The target is a bacterial D-isomer specific 2-hydroxyacid dehydrogenase catalytic domain-containing protein.

Target sequence: MARYKVIVSDYDYADLEIEREILQRIGAELIPTQCKTEEEVIRVAEDADAILNQYAPISREVIASLKGCKAIGRYGIGVDTIDVKAATERGIAVVNVPSYCKDEVSDHTLIR

Starting minibinder: ESELIERLRELLRVARGGPSDEDRRRILARAVELLIAAYDEGDDEILRALYRAARRRPYGGSFHIYIN

The two are predicted to dock like this:
Amino acid sequence: MARYKVIVSDYDYADLEIEREILQRIGAELIPTQCKTEEEVIRVAEDADAILNQYAPISREVIASLKGCKAIGRYGIGVDTIDVKAATERGIAVVNVPSYCKDEVSDHTLIR
Amino acid sequence: ESELIERLRELLRVARGGPSDEDRRRILARAVELLIAAYDEGDDEILRALYRAARRRPYGGSFHIYIN
């Protein structure tokens, strides 16, 4: 049995082998899905330890349904699909990786 | 410093370089890997460091992270 479960709510790549290879390091099973609605995300992600997300809505209702989620990562620039306030209230880290960092790199990338 | 903090610093350094789509996928997956490990190990130092980084924004509250 896998130690962790990571749900991919939706994605535009041919495969997810990059993510699978990396997450296997901690014994995580990567489960790809292609959700379009809040209800679909709730159905597949309720018991996830983390979510990788592109466009599917990770709304307050979705976040409220999560039982043990620790992190939500977004593939795109910004986090508009994700209710960051709701995630913060639940202690869920929200992470994204923008395409370029031109003006604010030192302030936002410093991990003290 | 914990080994997890050093791994996160290196990840953020790579992110500053304007990575390709493949690199962005690696960085995101690595960040999620580190976050799961930090929560599971109960490493309060890592979690507090992430929280402090998140609080540099004016929104306050618990925490979230942007990797630029």

All structures and binding effects here are computational predictions, with no experimental measurements behind them.

## Round 1: position 20

Problem: What does p.Ser20Thr do in a binder loop?

Solution: Predicted binding is essentially unchanged. Neither side chain holds a contact with the target, so the extra methyl group has no partner. The starting design remains the baseline.

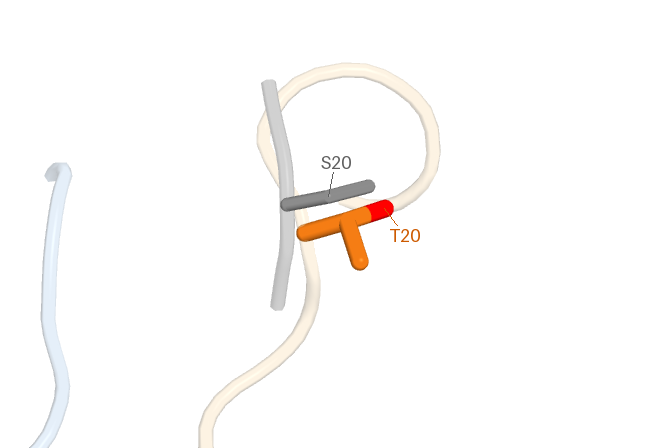
Close-up of p.Ser20Thr, with the old side chain gray and the new one orange; target residues, blue in these views, are too distant to appear. Only one of the repeated predictions is pictured each time, with dashes for its possible hydrogen bonds; the text goes by what most predictions agree on, which may be fewer bonds.

## Round 2: positions 12, 33 and 66

Problem: How do p.Leu12Arg, p.Glu33Gln and p.Tyr66Leu fare together?

Solution: Predicted binding holds level, so the baseline stays. Gln33 hydrogen-bonds to the target's Ile22 backbone and keeps target Ile26, but leaves target Arg25. The smaller Leu66 trades target Val79 for a brush with Asn96, and position 12 engages nothing. Gains and losses may cancel.

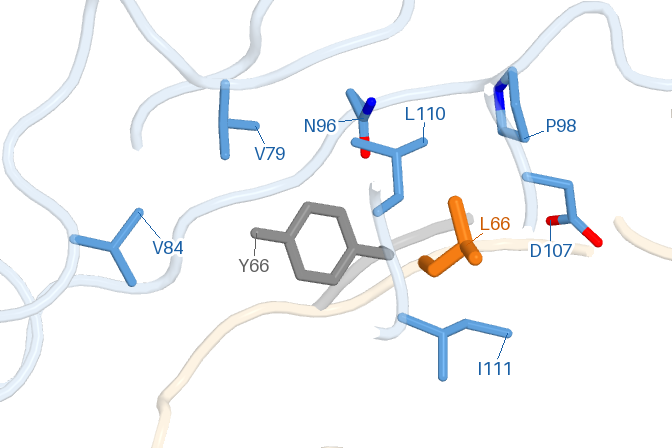
Close-up of p.Tyr66Leu with target residues including Val79, Val84 and Asn96.

## Round 3: positions 22, 24 and 29

Problem: What follows from p.Glu22Trp, p.Arg24Leu and p.Ala29Tyr in helix 2?

Solution: Predicted binding is far weaker, and the set is dropped. No reliable pose emerges. In the baseline, Glu22 meets target Ile18, Arg24 meets target Val97 and Ser99, and Ala29 sits against target Glu19 and Ile22. A tyrosine may not fit where alanine does, but no mutation is tested alone.

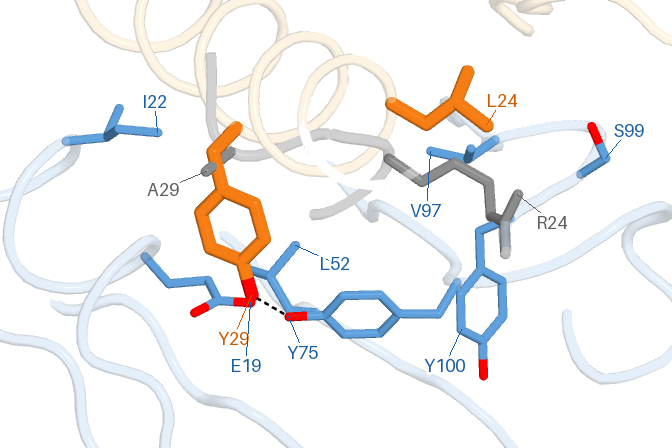
Close-up of p.Ala29Tyr and p.Arg24Leu with target residues including Glu19, Ile22, Val97 and Ser99.

## Round 4: positions 49 and 67

Problem: Do p.Ala49Gly in helix 3 and p.Ile67Lys near the C-terminus matter?

Solution: The modelled complex is about as stable as before, and neither is kept. Position 49 stays off the interface and Lys67 only grazes target Thr88. Binder Leu28 adds target Asn96 without evident benefit.

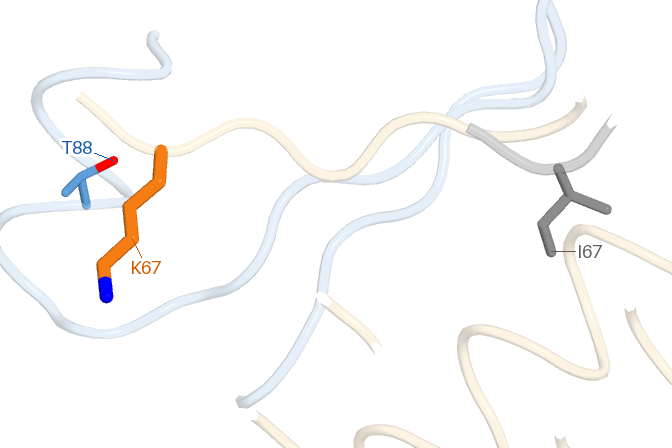
Close-up of p.Ile67Lys with target Thr88, the old binder overlaid on the new pose.

## Round 5: positions 33 and 56

Problem: What happens when p.Glu33Gln accompanies the loop mutation p.Arg56Trp?

Solution: Predicted binding hardly moves, and the baseline stands. Gln33 again exchanges target Arg25 for a hydrogen bond to target Ile22's backbone, suggesting that the charge is dispensable. Trp56, like the arginine, finds no lasting partner.

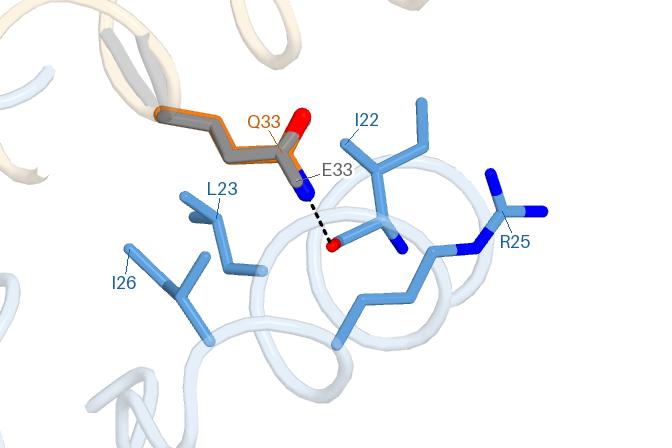
Close-up of p.Glu33Gln with target Ile22, Leu23, Arg25 and Ile26.

## Round 6: positions 57, 63 and 68

Problem: What comes of shrinking loop residues with p.Arg57Ser, p.Phe63Val and p.Asn68Ala?

Solution: The set is predicted to be neutral and is left behind. Ser57 loses a faint touch on target His108, Val63 skims target Val95, Asn96 and Pro98, and Ala68 skims target Thr88. As the binder shifts, its Leu35 reaches target Val95 and its Glu33 leaves target Arg25, apparently an even trade.

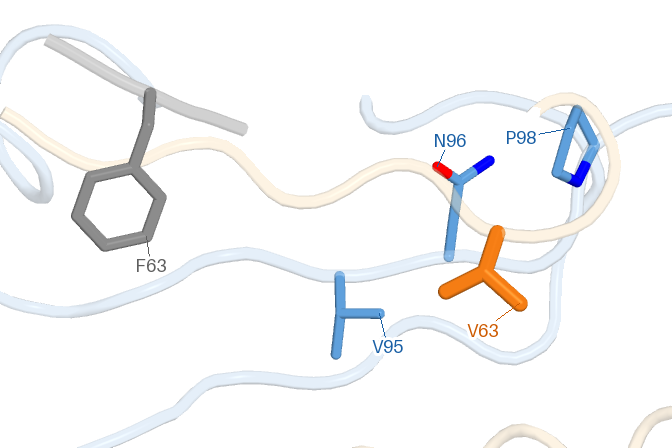
Close-up of p.Phe63Val with target Val95, Asn96 and Pro98, the old binder overlaid on the new pose.

## Round 7: positions 22, 30 and 49

Problem: How does the binder respond to p.Glu22Lys, p.Arg30His and p.Ala49Ile?

Solution: Predicted binding is similar, so none is adopted. Lys22 keeps target Ile18 despite the reversed charge. His30 keeps target Ile22 and removes a positive charge near target Arg25, but that relief brings no net gain. Position 49 remains uninvolved.

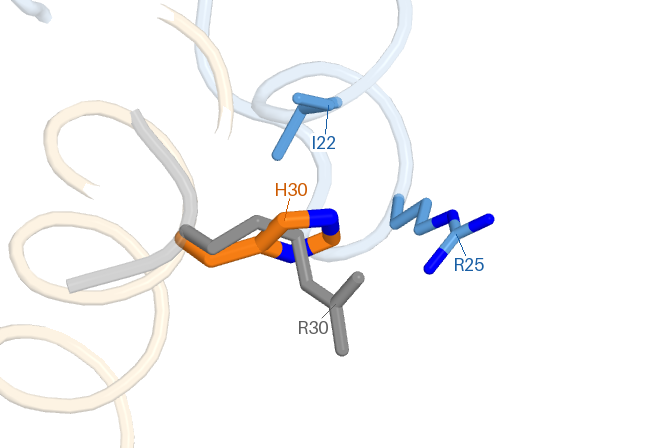
Close-up of p.Arg30His with target Ile22 and Arg25.

## Round 8: position 63

Problem: What does p.Phe63Val do alone?

Solution: It leaves predicted binding where it was and is not retained. Neither residue engages the target consistently, so the ring seems unnecessary here.

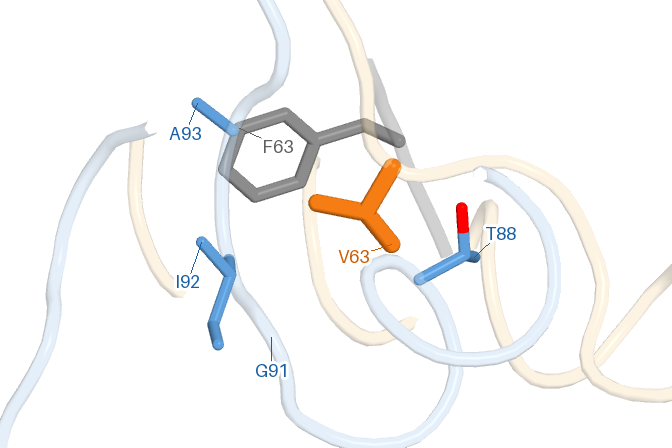
Close-up of p.Phe63Val with target Thr88, Gly91, Ile92 and Ala93.

## Round 9: positions 24 and 62

Problem: What is the effect of p.Arg24Ala with the loop mutation p.Ser62Arg?

Solution: No clear change in stability is predicted, and the baseline holds. Ala24 keeps target Val97 but loses Ser99. In a shifted pose, Arg62 lies against target Tyr100 and binder Val32 meets target Leu52, perhaps compensating.

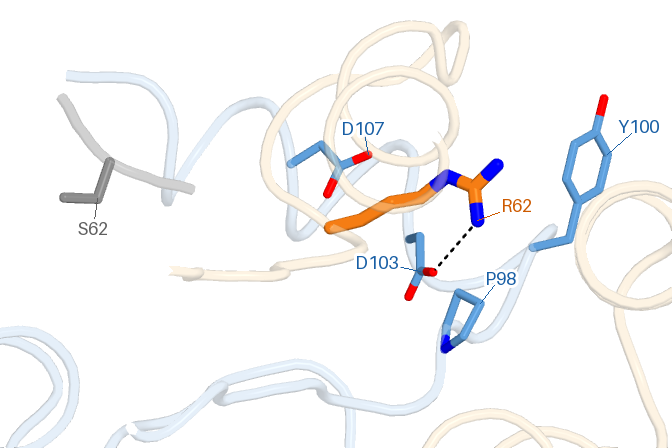
Close-up of p.Ser62Arg with target Pro98, Tyr100, Asp103 and Asp107, the old binder overlaid on the new pose.

## Round 10: position 56

Problem: Does p.Arg56Lys make a difference?

Solution: Predicted binding stays much the same, as does the baseline. The charge is conserved, and neither residue settles against the target.

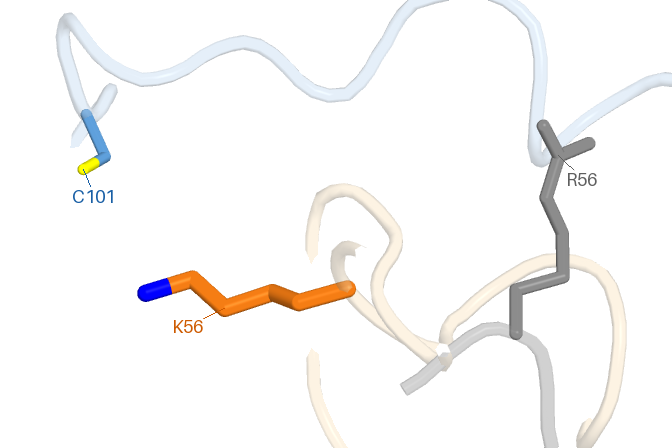
Close-up of p.Arg56Lys with target Cys101, the old binder overlaid on the new pose.

## Round 11: positions 35 and 39

Problem: What do p.Leu35Ala and p.Tyr39Ala do in helix 2?

Solution: The pair is predicted to stabilize the complex and enters the baseline. Leu35 rested on target Ala71 and Ala93, whereas Ala35 only brushes them and Lys70. Ala39 keeps target Lys70 but gives up a hydrogen bond to the target's Gly91 backbone. The binder moves, and its Glu33 leaves target Arg25. These losses do not explain the gain; perhaps less bulk lets the helix seat better.

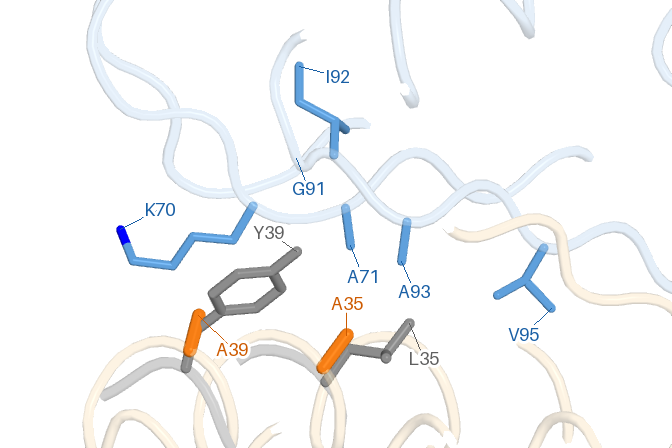
Close-up of p.Leu35Ala and p.Tyr39Ala with target residues including Lys70, Ala71, Gly91 and Ala93.

## Round 12: position 65

Problem: How does p.Ile65Val fare in the binder's strand?

Solution: Predicted binding is stronger, and Val65 joins the baseline. Isoleucine leaned on target Val95, while valine lightly touches Val94 and Val95, and binder Leu28 gains target Asn96. Valine keeps the branching that suits a strand, and its smaller size may let neighbors settle closer.

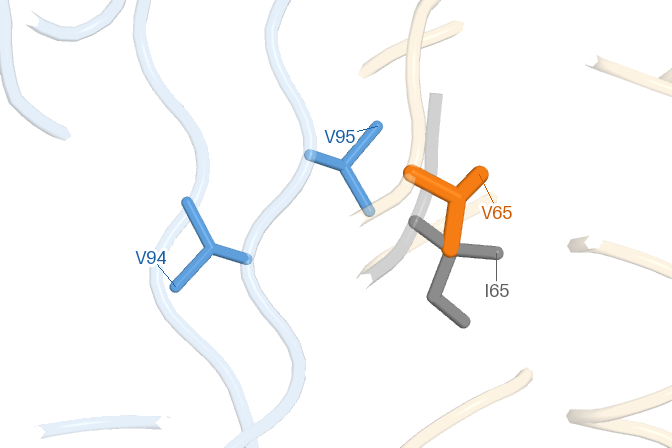
Close-up of p.Ile65Val with target Val94 and Val95.

## Round 13: positions 27, 36 and 60

Problem: What results from p.Ile27Ala and p.Ile36Phe in helix 2, with p.Gly60Tyr in a loop?

Solution: They are predicted to destabilize the complex greatly and are discarded. Ala27 nearly lets go of target Val97. Phe36 adds target Val6 and Asp49 to isoleucine's partners, Tyr4, Ile26, Ala50 and Lys70, while Tyr60 engages nothing. Binder Asp21 gains target Tyr13, but binder Glu10 loses its salt bridge to target Arg25 and binder Glu33 leaves target Ile22. The ring may wedge the helix out of place, though blame cannot be separated.

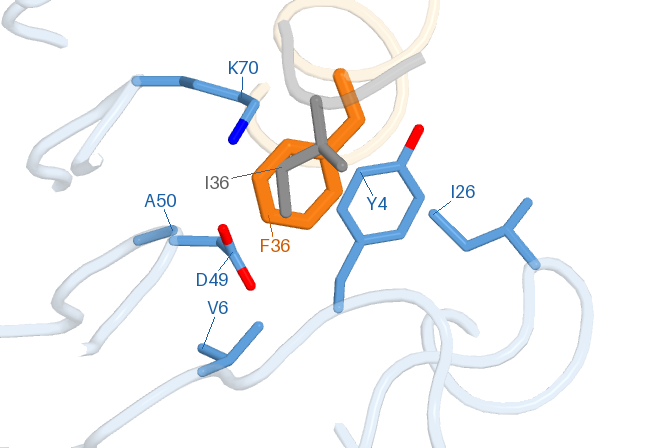
Close-up of p.Ile36Phe with target Tyr4, Val6, Ile26, Asp49, Ala50 and Lys70.

## Round 14: positions 24, 28 and 65

Problem: How do p.Arg24Ile, p.Leu28Ala and the reversion p.Val65Ile play out?

Solution: Much weaker binding is predicted, so the baseline is kept. Leu28 nestled among target Leu52, Gly73, Arg74, Tyr75 and Val95 through Val97; alanine reaches only Tyr75, probably leaving a cavity. Ile24 trades target Ser99 for Tyr75, and Ile65 returns to target Val95, undoing an earlier gain. The displaced binder finds new contacts but loses its Glu10 salt bridge and the backbone hydrogen bond from its His64 to target Asn96.

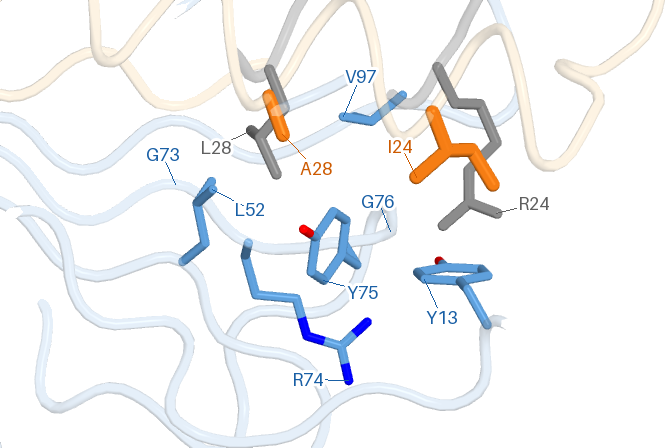
Close-up of p.Leu28Ala and p.Arg24Ile with target residues including Leu52, Gly73, Tyr75 and Val97.

## Round 15: positions 32, 36 and 68

Problem: Where do p.Val32Leu, p.Ile36Arg and p.Asn68His lead?

Solution: A large destabilization is predicted, and all are set aside. The variant cannot be placed with confidence. Previously, Val32 grazed target residues including Leu23 and Leu52, and Asn68 grazed target Thr88. Leucine may crowd the former site, while Arg36 would bring positive charge into isoleucine's largely nonpolar niche beside target Lys70.

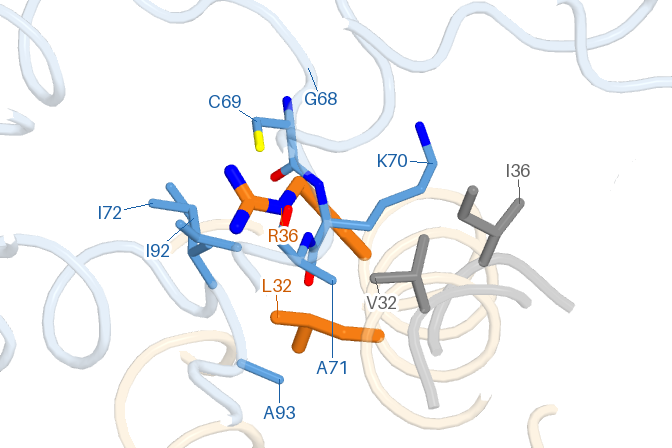
Close-up of p.Ile36Arg and p.Val32Leu, overlaid on the earlier pose, with target residues including Lys70, Ala71 and Ala93.

## Round 16: positions 33, 36 and 59

Problem: What do p.Glu33Tyr, p.Ile36Val and the loop mutation p.Tyr59Phe bring?

Solution: Predicted binding is much weaker, and none carries forward. Tyr33 adds target Arg25 to Ile22 and Ile26, but Val36 falls short of target Ala50 and Lys70, and Phe59 loses a slight touch on target Glu104. Binder Leu47 gains target Ala93, while binder Leu28 and His64 lose packing against target Asn96. Valine may underfill the site, although its companions could be responsible.

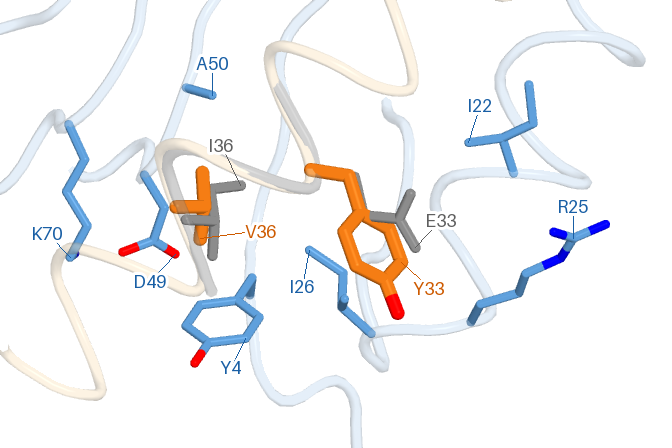
Close-up of p.Ile36Val and p.Glu33Tyr with target residues including Tyr4, Ile22, Ile26, Ala50 and Lys70.

## Round 17: positions 21, 30 and 64

Problem: What about p.Asp21Glu and p.Arg30Leu in helix 2, with p.His64Thr in the strand?

Solution: Stronger binding is predicted, making this the new baseline. The longer Glu21 reaches target Tyr13. Leu30 offers target Ile22 a nonpolar partner without repelling target Arg25, though removing that charge did not suffice in round 7. Thr64, well suited to strands, sheds packing against target Asn96 and Pro98 but keeps the backbone hydrogen bond to Asn96. Binder Val32 and Val65 close on target Leu23 and Val95 respectively, while binder Ile36 leaves target Ala50. Credit belongs to the set.

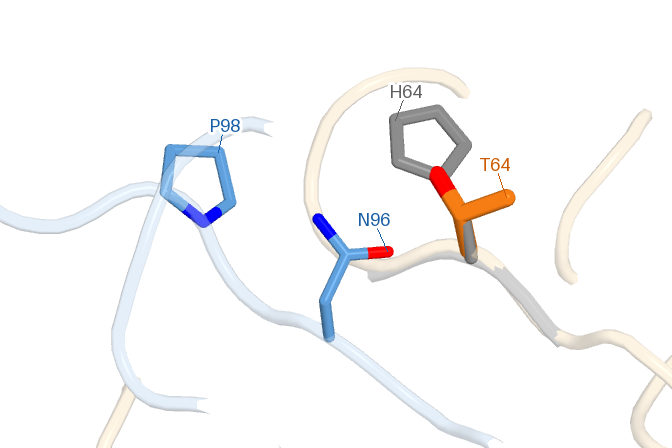
Close-up of p.His64Thr with target Asn96 and Pro98.

## Round 18: position 20

Problem: What does p.Ser20Thr do on this baseline?

Solution: Predicted binding is again about the same, so serine stays. Thr20 has no target partner, and a new hydrogen bond from binder Glu21 to target Tyr13 brings no evident advantage.

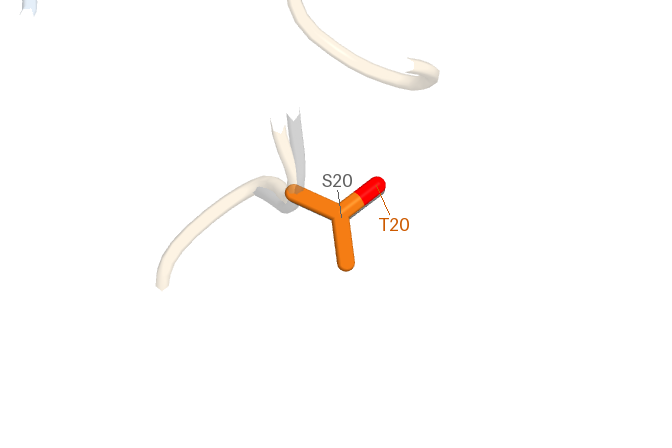
Close-up of p.Ser20Thr, with no target residue near enough to draw.

## Round 19: position 55

Problem: How does p.Arg55Met fare in helix 3?

Solution: It is predicted to destabilize the complex and is dropped. Neither residue holds a target contact, so the cause is unclear and may be indirect. Binder Ile36 regains target Ala50, but binder Leu28 and Val65 lose target Asn96 and Val95 respectively.

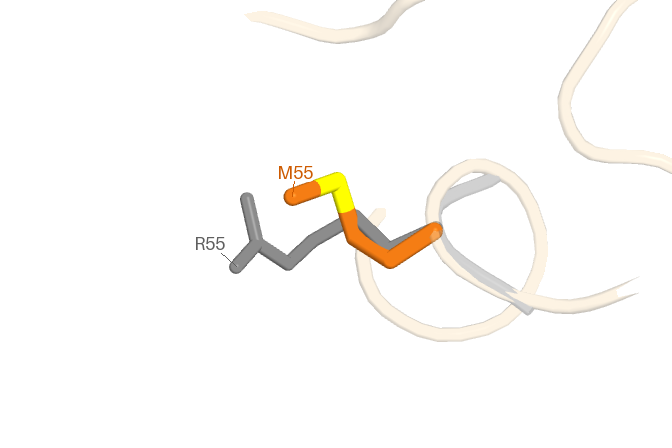
Close-up of p.Arg55Met, with no target residue near enough to draw.

## What the target wants

The best design comes from round 17 and is predicted to bind far more strongly than the start. It carries p.Asp21Glu, p.Arg30Leu, p.Leu35Ala, p.Tyr39Ala, p.His64Thr and p.Ile65Val.

Final sequence: ESELIERLRELLRVARGGPSEEDRRRILALAVELAIAAADEGDDEILRALYRAARRRPYGGSFTVYIN

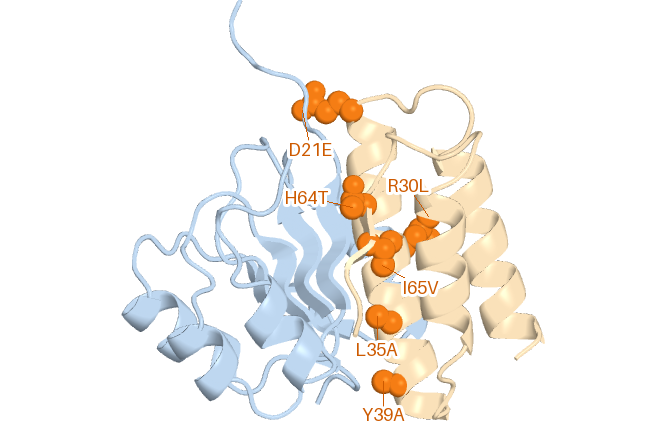
The final complex, with the target pale blue, the binder pale orange and side chains that differ from the start as orange spheres.

The predictions favor a helix with closely fitted nonpolar side chains: Ile27 on target Val97, Leu28 by target Leu52 and Tyr75, Ala29 and Leu30 on target Ile22, Val32 by target Leu23, and Ile36 between target Tyr4 and Ile26. Small residues suit binder positions 35 and 39 as a pair, and Glu21 reaches target Tyr13.

Salt bridges flank this core, joining binder Arg25 to target Glu19, binder Glu10 and Glu33 to target Arg25, and binder Asp40 to target Arg3. Only Glu33 among these is mutated, and it tolerates glutamine. The binder's strand bonds through the backbones of Thr64 and Tyr66 to target Asn96 and Val94, with valine preferred to isoleucine at binder position 65.

The predictions argue against shrinking binder positions 27 and 28, enlarging 29 or 32, or replacing Ile36, although each warning comes from combined mutations. They also favor keeping binder Arg55, despite its lack of a direct target contact.